# Pairing with a strand edge: a minibinder for a methyltransferase domain

The exposed edge of a β-sheet poses a double problem. Its backbone needs hydrogen-bond partners at a fixed spacing, while the side chains on either face need a surface that matches their shape and polarity. The target here, a methyltransferase type 12 domain-containing protein from Protostomia, offered such an edge to a 76-residue minibinder. All structures and binding effects below, however plausible, were computed rather than measured.

Target sequence: MIRYSVLHFTKMLVADAAERNKQPILDVLKSYLPAATSTKVLEIASGTGQHVSHFAEHLPDVTWQPSDITHAYLQSISAHIQHKKLTNVLPPIKVDITTPLEQWSLQDLKPETYDMIYNSNMVHISPWETSQGLFKAAGYLLKKDGVLFMYGPFKINGLLTPESNICFNEYLISQ

Starting binder: MSSIIAVIRFPPRRRPKSDEPLTPEERAEALEVALQIVRDILNGKDIPGLEVLDEDTVEIRLPEGDFEFDITITRV

Folding the sequences together gives this model.
């Protein structure tokens, strides 16, 4: 059984991996957001809510829409928002990304609304159909020039090597 | 496994460059191609057209028929 840390009087869940990676992800994510004060980000599969609450705390001019499918996660997201007293995070919504796109209008999500769709760990651990759902949603919900931003532990075949290794990307090797 | 960020700019662009929006059929084709490219990269397959930006980042501009894709891969 996977256990989350839970405070006695709250439903606030905490995952160790999310605590470790939230800041490195934020450091990169900032460079993909437009400077406009009306910037909106949809988070798909927010999980415990640690990422969205951390990002929103450090980017107060961005509006965040968290989402997940699991009731326990929706409660945890709300608990993180309340704990940090965040005003730039909308209440979490229940989203099943595998739902056919024609059913999306029933979820009250509007086309071309978001500057970014953020997701952690979905493409790595999810079936192909889930990844297809994410890309279809991105095509529908993103503004022109919006970005789909995905984080995960992925295999890279020599493309980006650790700093301690003397390795070449395929471009340099092919020269 | 590495901690990786993949960023894809939407929508895929027409080639040659045009302000004409993609048709529904073109959009569906472009999205399926983009997904396959990202899955191939993240599974370690060779992708032509790589441009290395720095030690931790590659930018990929893949012309595929009538489309061009902007994909950025960053190690964190």

In the starting model, the binder's first strand paired with target residues G146 to G152, and its helix lay against the target helix bearing W128 and F135. A script chose the mutations, making each candidate from the best design so far, called the current lead.

## The paired strand and its surroundings

The first candidate was I4A/E55A/V76M. Binder I4 had hydrogen-bonded through its backbone to target G152 and touched F154 and I156. Binder E55 had only grazed target L160, as V76 had target P24 and V28. Relative to the starting design, predicted binding persisted unchanged, and the mutations were set aside. A4 lost target I156, while M76 settled against target P24, V28 and Y151, so a loss and a gain may have cancelled.

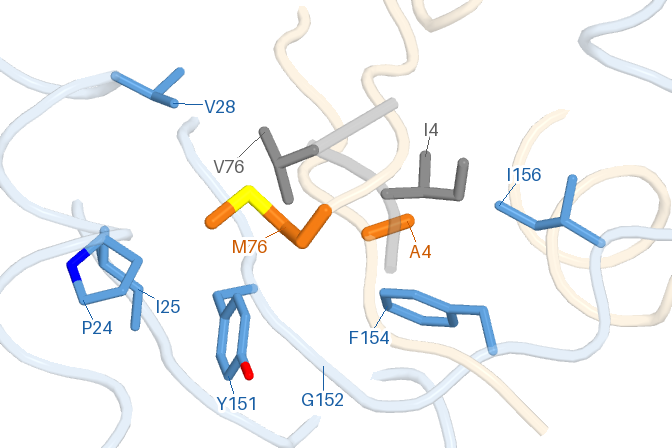
I4A and V76M near target P24, V28, Y151, F154 and I156, with old side chains gray, new ones orange and target residues blue. Dashes in these pictures mark polar contacts in a single prediction; the text follows the consensus of the predictions, so the two can differ.

A6I enlarged a mid-strand binder residue whose only contact had been a backbone hydrogen bond to target M150. Predicted affinity improved, and this candidate became the current lead. I6 kept the bond and also rested against M150. The likely benefit was added nonpolar burial, perhaps helped by the preference of β-branched residues for strands.

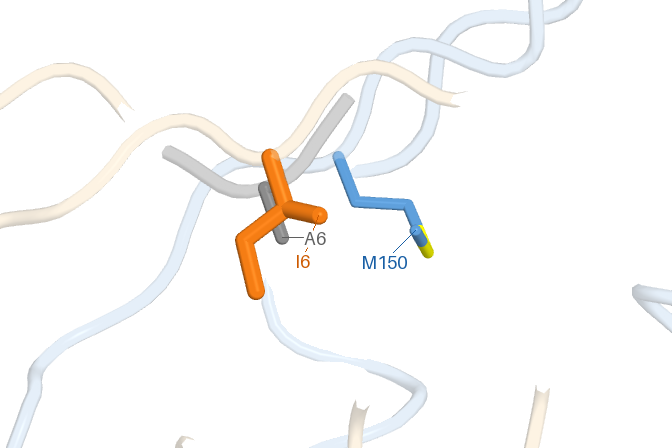
A6I beside target M150.

I6V removed one carbon from the side chain lying against target M150. It was judged likely to be neutral for binding, and isoleucine stayed. Valine preserved both the backbone bond and the packing, suggesting that either branched residue could fill this space.

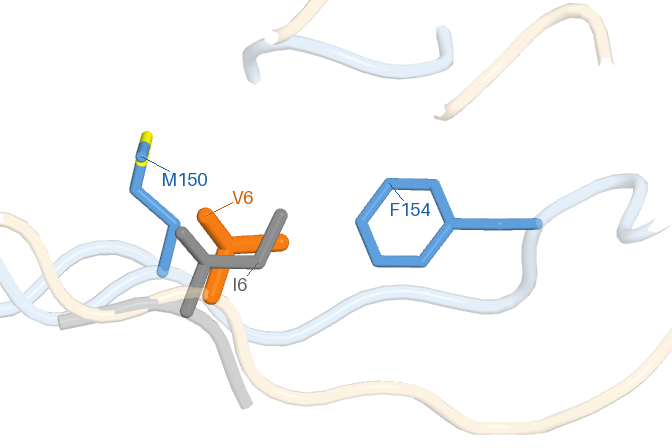
I6V beside target M150 and F154.

I6A/R9M/F10L changed the strand more widely. Binder I6 had engaged target M150, R9 had met target D145 and V147, and F10 had nestled among target A138, G139, L142 and L148. The computed consequence for complex formation was no real difference, and the lead was kept. The binder shifted, however: M9 now bonded to the backbone of target L148, and I5 replaced I4 opposite target G152. A6 touched target F149, and L10 scarcely reached target V147. The strand appeared to have slipped by one residue into a comparable pairing, making this a poor test of any single side chain.

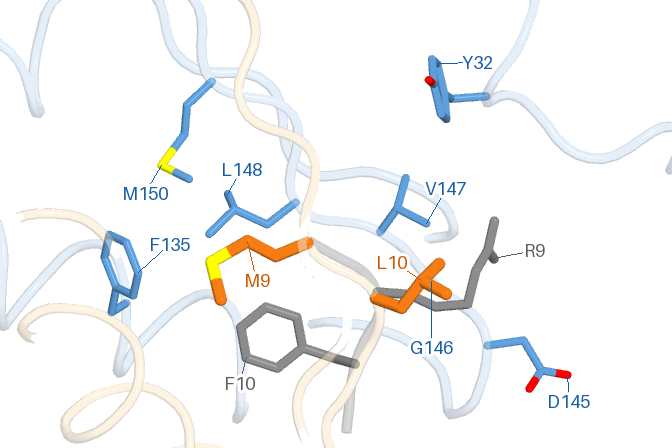
R9M and F10L near target F135, D145, G146, V147 and L148.

E55L replaced a binder loop residue that had touched target Y171 and hydrogen-bonded to it through the backbone. With leucine introduced, the predicted verdict was no change, so E55 remained. L55 found no steady partner, which implied that the loop contact had contributed little.

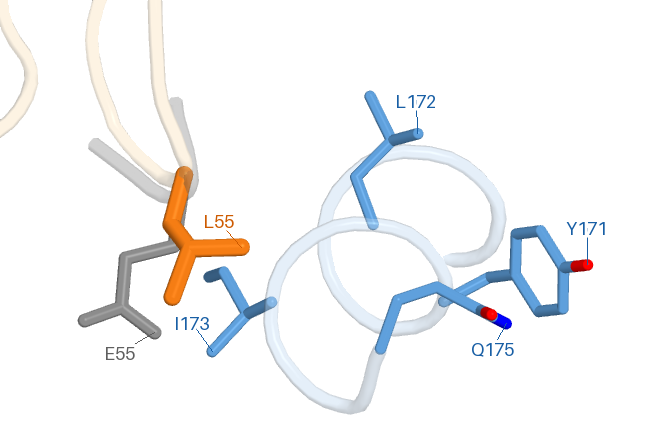
E55L with target Y171, L172, I173 and Q175.

In M1K/I4R/L50T, the outgoing M1 had touched target F154 and K155, I4 had met target G152 and F154, and L50, on the second strand, had touched target F168. Relative to the current lead, modelled binding improved, and all three mutations were carried forward. In a shifted pose, R4 kept the G152 bond, lay along target F154, I156 and L160, and hydrogen-bonded to the L160 backbone. K1 had no stable contact, and T50 still met F168. Binder V58 and I73 gained target L160 and I156, respectively, although R9 and F10 lost some contacts. Closer engagement of this target loop may explain the gain, but no single mutation could be credited.

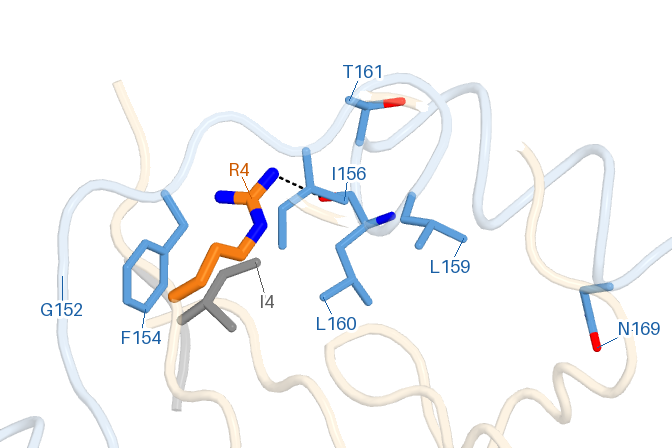
I4R near target G152, F154, I156 and L160.

Next came I5L/I8F/F10T. Binder I5 had lain against target V28, F149 and Y151, and I8 against target F135, L148 and M150. F10 had touched target G139 and paired with the backbone of D145 and G146. Predicted affinity fell far below that of the lead, and the candidate was dropped. The pose moved, and binder L31 and A34 lost target K136 and F135, respectively. Yet L5 added target I25, F8 kept its predecessor's partners, and T10 still bonded to G146 despite losing G139 and D145. These contacts did not readily explain so large a loss, though a bulky ring at position 8 may have displaced the binder's helix.

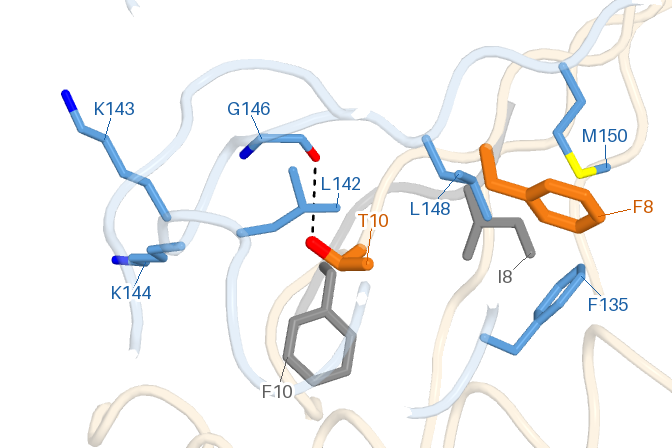
I8F and F10T near target F135, L142, G146, L148 and M150.

## The surface around target F135 and G139

L31A shortened a binder helix residue that had touched target F135, K136 and G139. It was predicted to be beneficial for binding and entered the lead. A31 retained only F135, while binder F10 regained target A138 and binder R27 reached target E112 and G139. Removing the branched leucine may have let its neighbours settle more favorably.

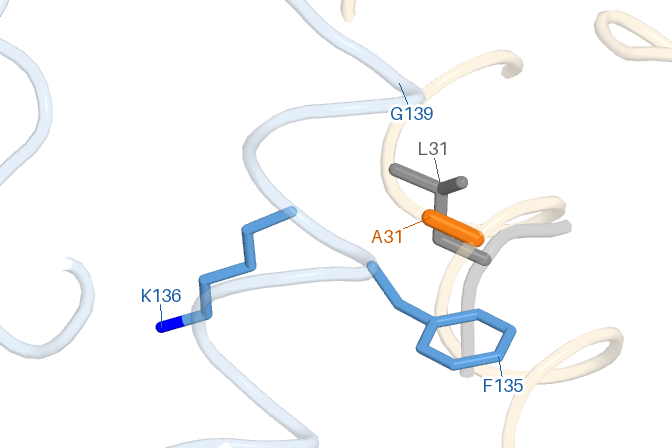
L31A facing target F135, K136 and G139.

F10Y added a hydroxyl to the binder ring that sat against target A138, G139 and L142. The expected consequence for complex formation was negligible, and F10 was retained. Tyrosine kept the same partners and the backbone bond to target G146, so the hydroxyl seemed to be tolerated without contributing.

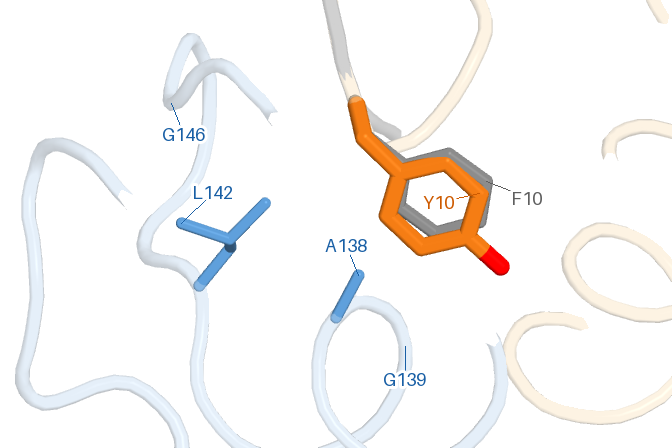
F10Y among target A138, G139, L142 and G146.

R27L/R75E/V76A altered the binder's helix and last strand. R27 had touched target E112 and G139 and hydrogen-bonded to the backbone of G139 and L142. R75 had brushed target L160 and P162, and V76 had met target P24. With these mutations introduced, the predicted verdict was impairment, and none was kept. L27 held only its G139 contact, while E75 touched L160 and A76 touched target Y151. A new salt bridge also joined binder R13 to target D145. Leucine's side chain cannot donate hydrogen bonds, a plausible cause of the loss, although the other mutations could have shared in it.

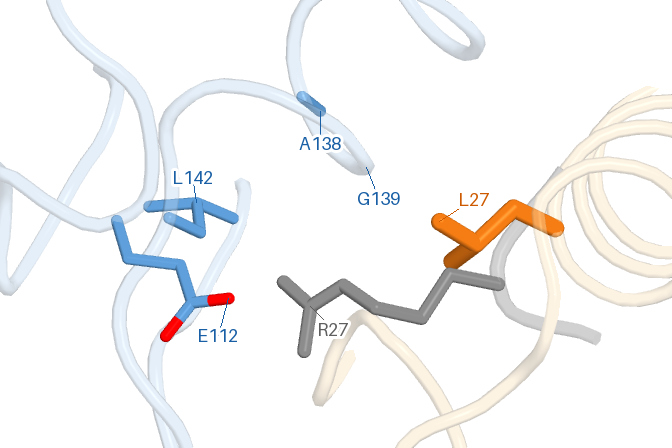
R27L near target E112, A138, G139 and L142.

## The target loop around L160

D56Y placed an aromatic residue at a binder loop position in only glancing contact with target L160. Relative to the lead, computed binding held level, and D56 stayed. Tyrosine hardly reached L160 either, so its larger surface probably went unused.

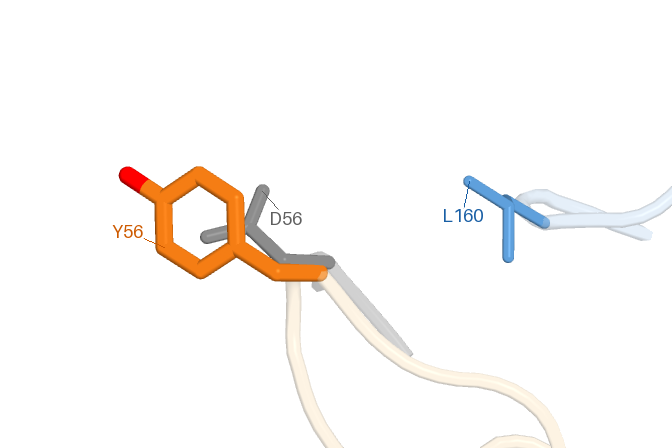
D56Y near target L160.

R4V replaced the binder arginine that had stretched along target F154, I156 and L160. Predicted affinity was retained, and the lead kept R4. Valine preserved F154, I156 and the backbone bond to target G152 but lost L160, while binder I41 parted from I156. Neither arginine's charge nor its reach appeared essential, a caution against assigning the earlier joint gain to I4R alone.

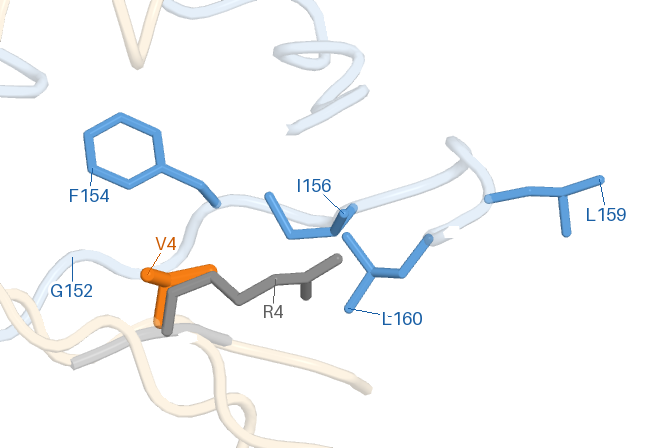
R4V near target G152, F154, I156 and L160.

## Where the binder's strand and helix meet the target

I8F/A31W/V38I enlarged three binder residues that had all touched target F135, with I8 also contacting target M150 and the backbone of L148. The combination was predicted to be detrimental to binding and was not adopted. F8 and I38 kept the existing partners, W31 added target A138 and G139, and binder R27 lost its packing against G139. Crowding around F135 was a reasonable inference. I8F had now appeared in two losing candidates, but never alone.

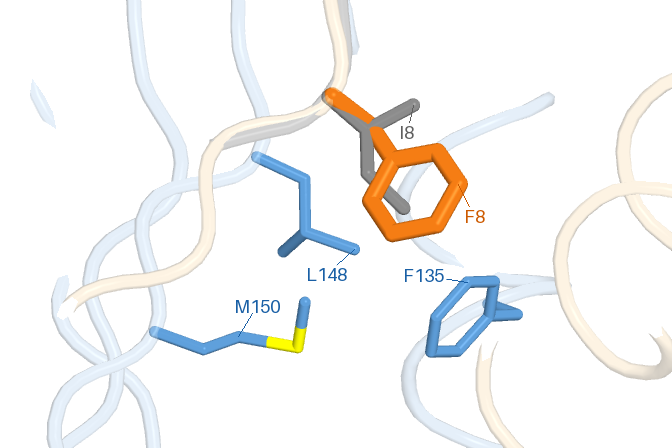
I8F beside target F135, L148 and M150.

F10L removed the binder ring lying against target A138, G139 and L142. Its modelled consequence for complex formation was no appreciable difference, leaving the lead as it was. L10 kept only the backbone bond to target G146, and binder R27 no longer rested against G139. The ring's contacts therefore seemed dispensable in this setting.

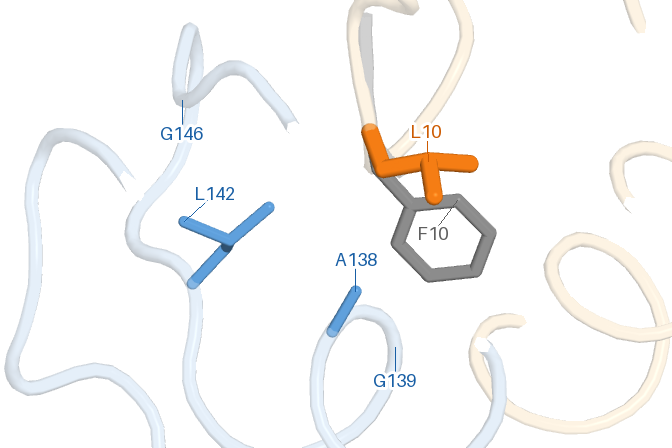
F10L with target A138, G139, L142 and G146.

A31K put a long, charged side chain where binder alanine had touched only target F135. With lysine introduced, the predicted verdict was no change, and alanine stayed. K31 reached target F135, K136 and G139, as leucine once had, and binder R27 lost its packing against G139. Small size alone thus could not explain alanine's advantage over leucine. A flexible, unbranched chain may have fitted where a branched one sat awkwardly.

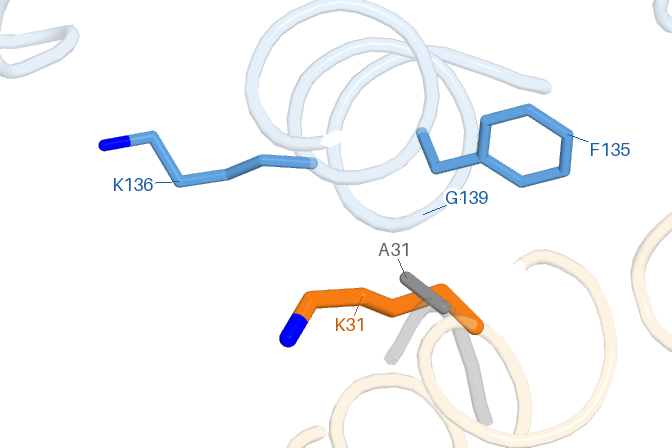
A31K facing target F135, K136 and G139.

## The interface as a whole

The best design carried M1K/I4R/A6I/L31A/L50T. Its predicted binding was far better than that of the start, and its interface was modelled with confidence.

Final binder: KSSRIIVIRFPPRRRPKSDEPLTPEERAEAAEVALQIVRDILNGKDIPGTEVLDEDTVEIRLPEGDFEFDITITRV

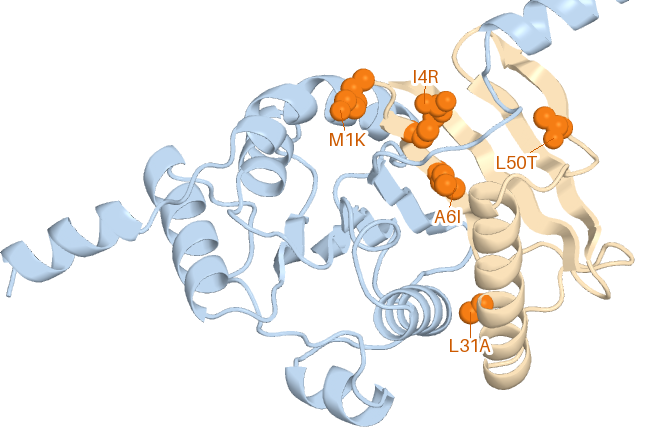
The final complex, with the target pale blue, the binder pale orange and side chains that differ from the start shown as orange spheres.

The predictions favored a binder strand whose positions 4, 6, 8 and 10 paired with the backbone of target G152, M150, L148 and G146. Position 6 did best with isoleucine or valine against M150, and isoleucine remained the safer choice at 8. The ends were permissive, accepting arginine or valine at 4 and phenylalanine, tyrosine or leucine at 10. On the strand's other face, binder I5 and V7 covered a nonpolar patch around target V28, Y32 and F149.

On the binder's helix, the predictions favored alanine or lysine over leucine at 31 and, less certainly, an arginine at 27 able to bond to the target backbone. Nonpolar A34, L35 and V38 covered target F135, and L42 met target F154 and I156, although none was varied alone. Larger hydrophobic surfaces at binder loop positions 55 and 56 brought no predicted benefit. The combinations to avoid were those that put bulky aromatic residues near target F135 or removed binder R27 along with R75 and V76.